Engineer: An arginine sits beside two acidic residues on the strands of our target, an ArnR1-like winged helix-turn-helix domain-containing protein from a Candidatus Bathyarchaeota archaeon.

The target sequence is: MRRGPKKGSKFCDLMETLKFLNMFRKKASNVYQLYHSSLHFDSKKIYRYLRYCLKAELLEIDHIEENKFLPAKYYRLTKKGQDLIALFNAANKKTLAPKQ

The starting nanobody, numbered sequentially, is: EVQLVESGGGLVQAGGSLRLFCAASGFKVRYHRMAWLRQAPGKRREWVADISVSGRISYADSVKDRFTISRDNAKNTVSLQMNSLKPEDTAIYFCARVSDSGSYINDYSDENYAYWGQGTQVTVSS

Here is the predicted structure of the unmutated complex.
Amino acid sequence: MRRGPKKGSKFCDLMETLKFLNMFRKKASNVYQLYHSSLHFDSKKIYRYLRYCLKAELLEIDHIEENKFLPAKYYRLTKKGQDLIALFNAANKKTLAPKQ
Amino acid sequence: EVQLVESGGGLVQAGGSLRLFCAASGFKVRYHRMAWLRQAPGKRREWVADISVSGRISYADSVKDRFTISRDNAKNTVSLQMNSLKPEDTAIYFCARVSDSGSYINDYSDENYAYWGQGTQVTVSS
């Protein structure tokens, strides 16, 4: 019996995608900041979600820090990304009681 | 020293067109979000349009389909083409660099913009 190859590259889980996007809720962030954050993604996972969110137009490059050995790209939520987070947050208010 | 210098303003009849230019020095426009703002007499400054590093463009509803923002990275300039001008478009127009603090641009506030120029007057007669 042949086990089929995984379709496409690794999948991005919806809940992890929302967790990842929430890191950009207040301000733009770069990969270094994400790696050292409470997100707890390793670098390969950060780049996987970053590529997905850029392709899905949920994130975009906000600015590039010049005058560095390796210039850092800072990413921000697009309007589409903001709307997705807002939709999820509204659904959570309807289904979640206050934490006890 | 960062400087933004607007030009191209003037007096035009309703229905006419103008093209505004913004010359940047002290930084590269390709590395930052750039915006156009305007302030009508007796009113608060408002956001008009912006262009991101990747070239994504947004417009205020009041100018959508009439105004076009563009950026020339080689000349280090930003432009605003304004068509079908109305008397309500009369304002001082400012070119601005969006702050690296990452505040979201849809909500005007002084902290959203790191630099802007002295502005160029646009007057649309009825």

Analyst: All structures and outcomes here come from prediction, with nothing measured. Initially, binder R33 lies near that arginine, R76, and forms salt bridges with the acids, E60 and D62. Binder Y31 pairs backbones with target I64.

Engineer: Binder I105, in CDR3, has no steady target contact. Would I105->L outcompete the starting design?

Analyst: Plausibly not; they look evenly matched in prediction. Leucine finds no steady contact either, so I105 stays.

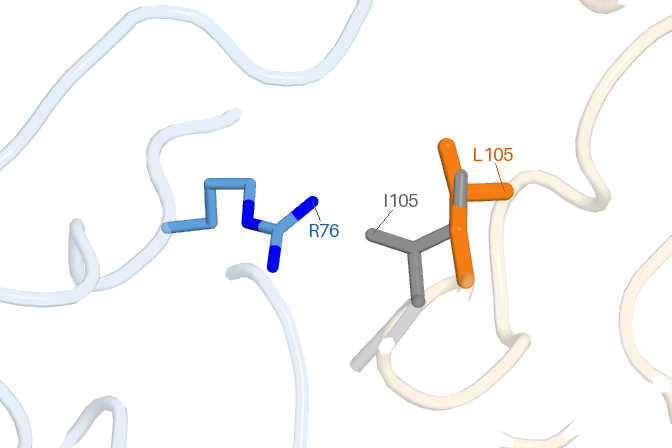
I105->L is shown near target R76, with the old side chain gray, the new one orange and target residues blue. These views use one predicted model apiece and draw its polar contacts as dashes; the text goes by what most predictions agree on, which may be fewer bonds.

Engineer: K28 in CDR1 grazes target E66. I only have budget for variants that improve binding. Does K28->T qualify?

Analyst: It qualifies; predicted binding goes up, and T28 is kept. It hydrogen-bonds to E66 through both backbone and side chain, so a short hydroxyl group may suit this acid better than a long, flexible lysine.

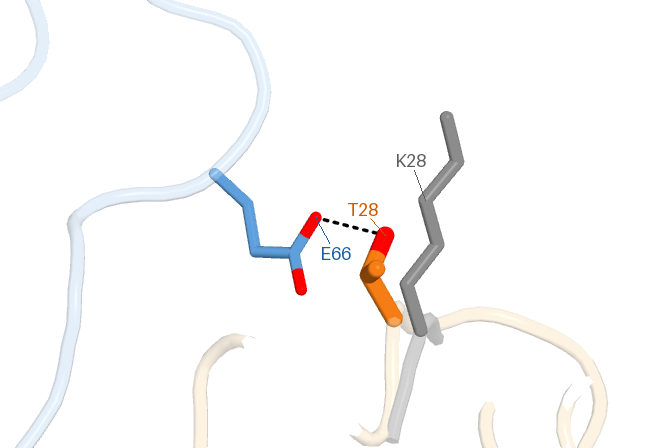
K28->T is shown with target E66.

Engineer: V53 in CDR2 rests against target I61 and I64. Is V53->I predicted to strengthen or weaken binding?

Analyst: To weaken it greatly. The nanobody can no longer be placed reliably, which suggests this hydrophobic spot has little room for an extra carbon.

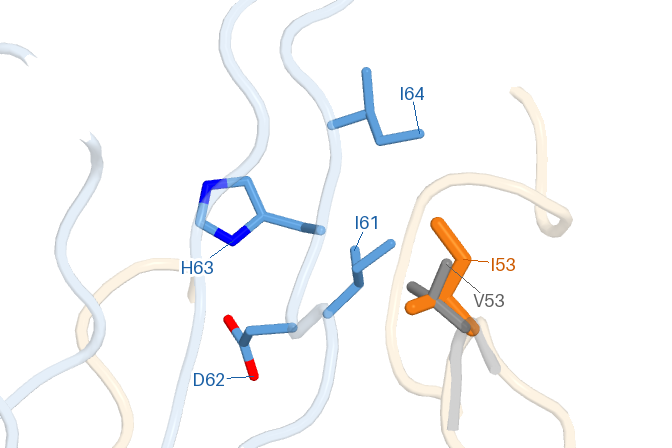
V53->I is shown with target I61 through I64.

Engineer: Y104 in CDR3 hydrogen-bonds to the backbones of target F24 and L77, and lies against R25 through K27, R76 and L77. Which way does Y104->V move binding?

Analyst: Downward: predicted binding deteriorates. Valine touches only target Q82, though the lost contacts may not be the whole explanation.

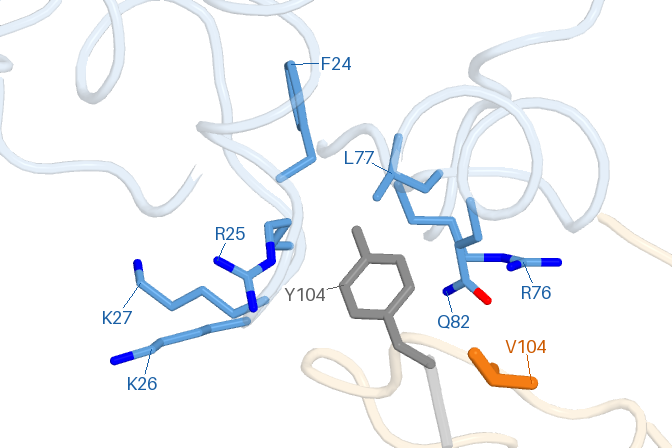
Y104->V is shown with target F24 through K27, R76, L77 and Q82.

Engineer: Will the target be bound less tightly after Y104->E, replacing that same tyrosine?

Analyst: No, about equally tightly in prediction, so Y104 stays. Glutamate holds no steady contact, so contacts don't explain why it fares better than valine. Its charge may suit the basic target residues nearby.

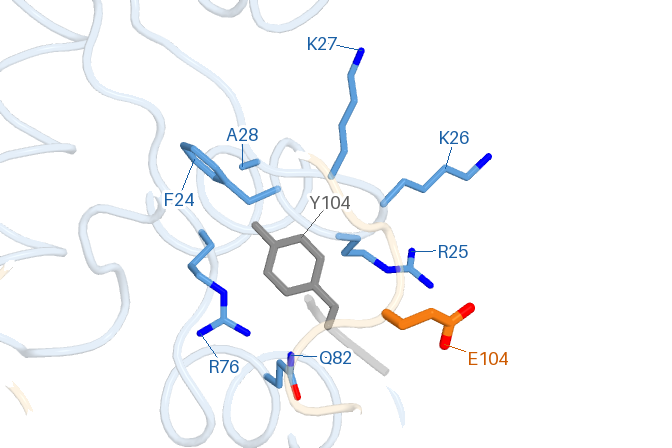
Y104->E is shown with target F24 through A28, R76 and Q82.

Engineer: H32 in CDR1 hydrogen-bonds to target E66. Would H32->Y outcompete the running best?

Analyst: No, it is predicted to lose heavily. No dependable arrangement of the complex emerges; perhaps the larger ring cannot fit where histidine does.

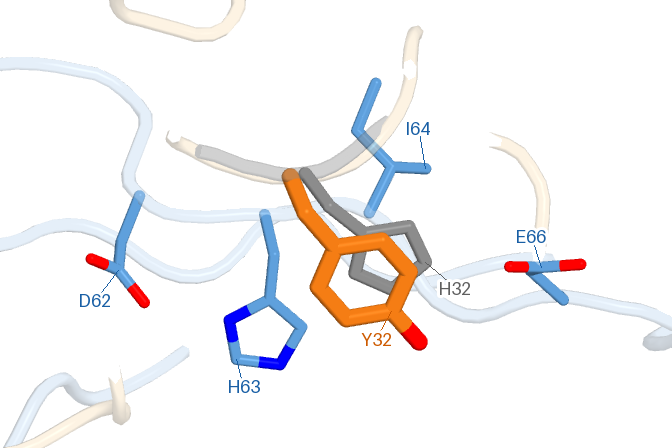
H32->Y is shown with target D62, H63, I64 and E66.

Engineer: V98 in CDR3 lacks steady target contact. Does V98->A earn a place in my budget?

Analyst: It does; predicted binding rises, and A98 joins T28. Alanine also stays off the target, while binder R33 regains packing against target D62 and binder Y104 loses its bond to target F24. The smaller side chain may help indirectly, by letting the loop settle differently.

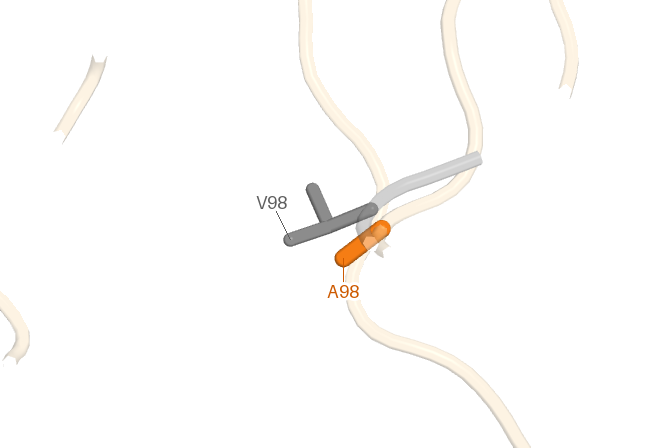
V98->A is shown, with no target residue close enough to draw.

Engineer: D100 in CDR3 leans on target H63. Should D100->P strengthen or weaken binding?

Analyst: It is predicted to strengthen it greatly, and P100 is carried forward. Proline still meets H63, and the next binder residues gain hydrogen bonds involving backbone: S101 with target D62, G102 with target L77, and S103 with target R25. Proline probably holds the loop in a suitable shape, and removing a negative charge near D62 may also help.

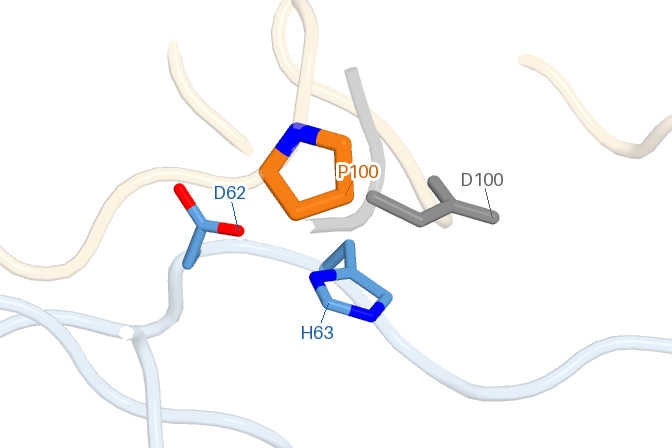
D100->P is shown with target D62 and H63.

Engineer: Binder G102 now pairs backbones with target L77. In which direction does G102->S take binding?

Analyst: Downward, by prediction. Serine keeps that pairing and touches target K26 and K27, but hydrogen bonds from binder S103 to target R25 and binder Y104 to target Q82 disappear. A side chain here may push its neighbours out of position.

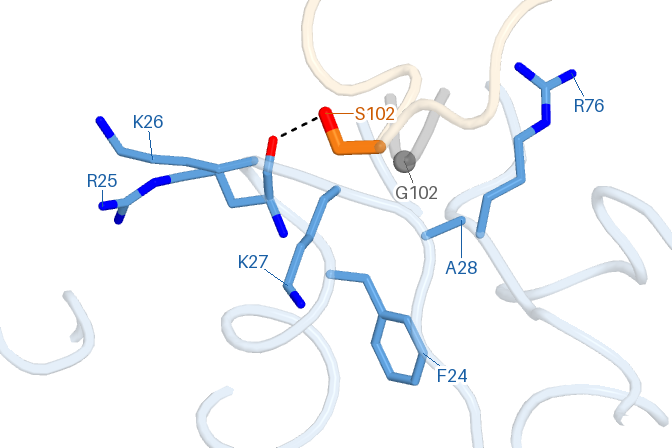
G102->S is shown with target F24 through A28 and R76.

Engineer: Binder V53 still sits against target I61 and I64. Will the target be held less tightly after V53->F?

Analyst: Yes, far less tightly, as modelled. No credible placement remains, plausibly because the ring is too bulky for the space beside those isoleucines.

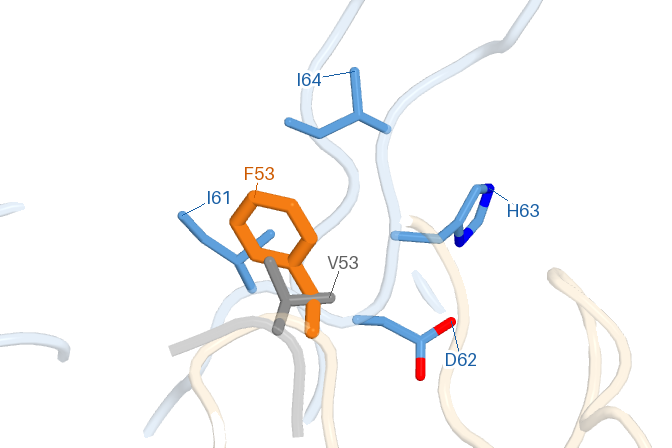
V53->F is shown with target I61 through I64.

Engineer: Binder Y104 now lies against target T78 and K79, with a backbone hydrogen bond to Q82. Would Y104->L beat the running best?

Analyst: No, it is expected to lose by a wide margin. Leucine only brushes target R76, K79 and Q82, and binder S101 loses its bond to target D62. Like valine, it may be poorly matched to this polar surface.

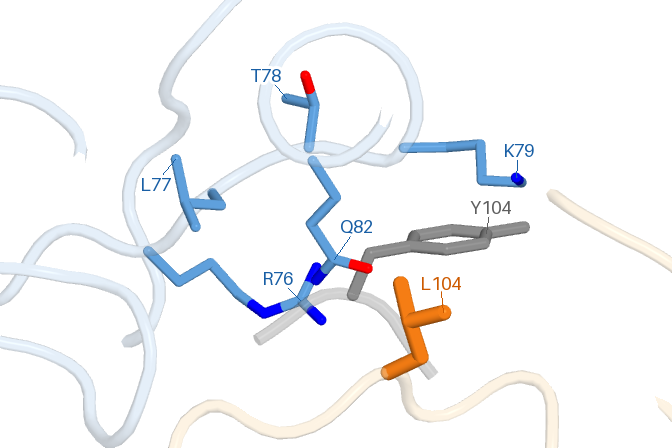
Y104->L is shown with target R76 through K79 and Q82.

Engineer: S101 in CDR3 makes backbone hydrogen bonds to target D62 and R76. Is S101->T worth funding?

Analyst: It isn't; predicted binding is flat, so S101 stays. Threonine keeps the D62 bond without the R76 one, suggesting the latter is dispensable.

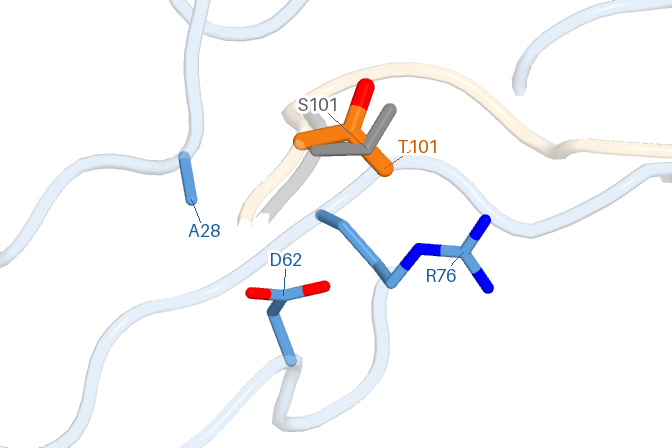
S101->T is shown with target A28, D62 and R76.

Engineer: Binder P100 rests on target H63. Is P100->Y expected to strengthen or weaken binding?

Analyst: To weaken it sharply, in prediction. Tyrosine touches both D62 and H63, but binder S101 and G102 lose their bonds to target D62 and L77. Those bonds arrive and leave with proline, supporting a role in shaping the loop.

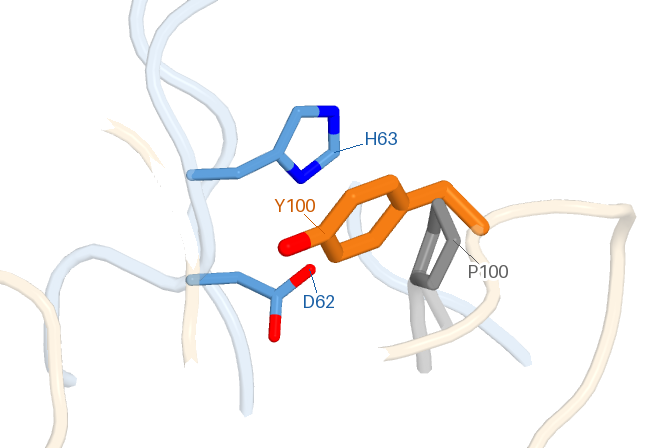
P100->Y is shown with target D62 and H63.

Engineer: R33 in CDR1 lies against target D62 and R76, forming a salt bridge with the first despite the second's like charge. Which way does binding go with R33->S?

Analyst: Steeply downward, as computed. The complex has no reliable arrangement, probably because serine supplies neither the charge nor the reach.

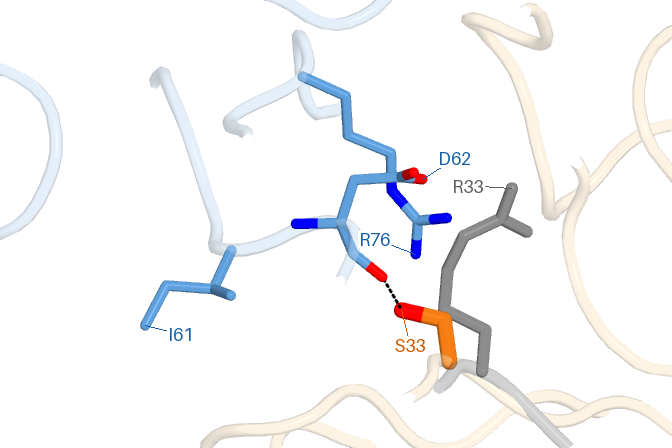
R33->S is shown with target I61, D62 and R76.

Engineer: Will replacing that same arginine through R33->I loosen binding?

Analyst: Yes, predicted binding is looser. Isoleucine touches target D62 without a salt bridge, and binder S101 and G102 lose their bonds to target D62 and L77. Its bulk may explain why the drop is smaller than with serine.

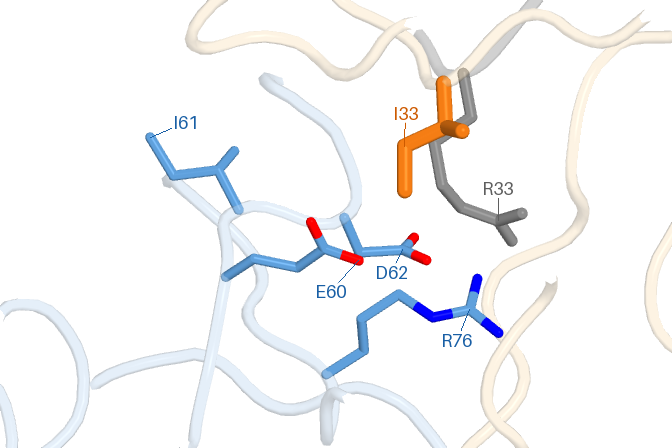
R33->I is shown with target E60, I61, D62 and R76.

Engineer: R56 in CDR2 forms a salt bridge with target E60, close to the like-charged R76. Would R56->Y outcompete the running best?

Analyst: Plausibly not; they are predicted to be level, so R56 stays. Tyrosine lies against target E57 and E60, while binder S52 gains a hydrogen bond to E60. These contacts, with less repulsion, may offset the lost bridge.

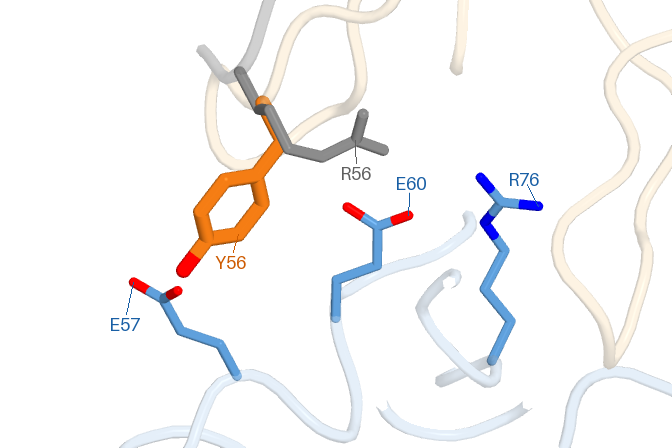
R56->Y is shown with target E57, E60 and R76.

Engineer: V53->G removes the binder side chain that meets target I61 and I64. Does it qualify for my budget?

Analyst: It doesn't; predicted binding falls drastically, leaving no trustworthy placement. Glycine probably leaves a gap. Since larger residues also fare badly, the fit appears specific to valine's size and shape.

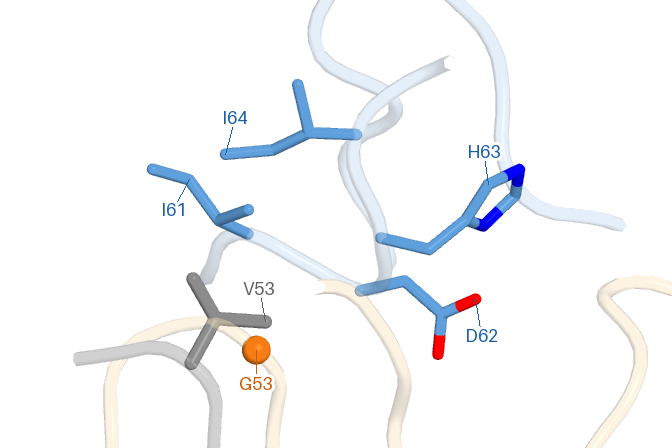
V53->G is shown with target I61 through I64.

Engineer: Which variant ranks highest overall?

Analyst: K28->T/V98->A/D100->P. Its predicted binding is far better than the starting design's, with moderate confidence in the modelled interface.

Its sequence is: EVQLVESGGGLVQAGGSLRLFCAASGFTVRYHRMAWLRQAPGKRREWVADISVSGRISYADSVKDRFTISRDNAKNTVSLQMNSLKPEDTAIYFCARASPSGSYINDYSDENYAYWGQGTQVTVSS

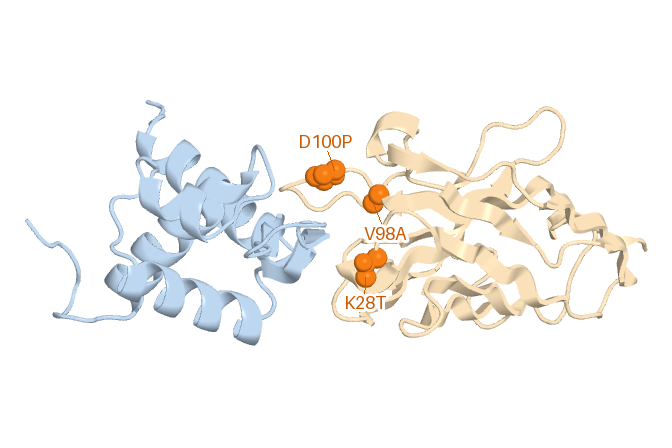
The whole final complex shows the target in pale blue and the binder in pale orange, with side chains that differ from the start as orange spheres.

Engineer: What does this target want from a binder?

Analyst: The predictions favor a close fit along its strands. In CDR1, that means threonine at 28 bonding to target E66, Y31 pairing backbones with target I64, histidine retained at 32, and a long, positive arginine at 33 reaching target D62. CDR2 does best with valine at 53 against target I61 and I64, while 56 accepts arginine or tyrosine.

In CDR3, they favor small alanine at 98, rigid proline at 100 and glycine at 102, apparently positioning the loop to hydrogen-bond with target R25, D62 and L77. Position 101 accepts serine or threonine. Tyrosine suits 104, where glutamate ties it only in a comparison made before A98 and P100 are present.

On the binder, the predictions argue against resizing 53, shortening 33, placing tyrosine at 32 or 100, adding a side chain at 102, or using valine or leucine at 104.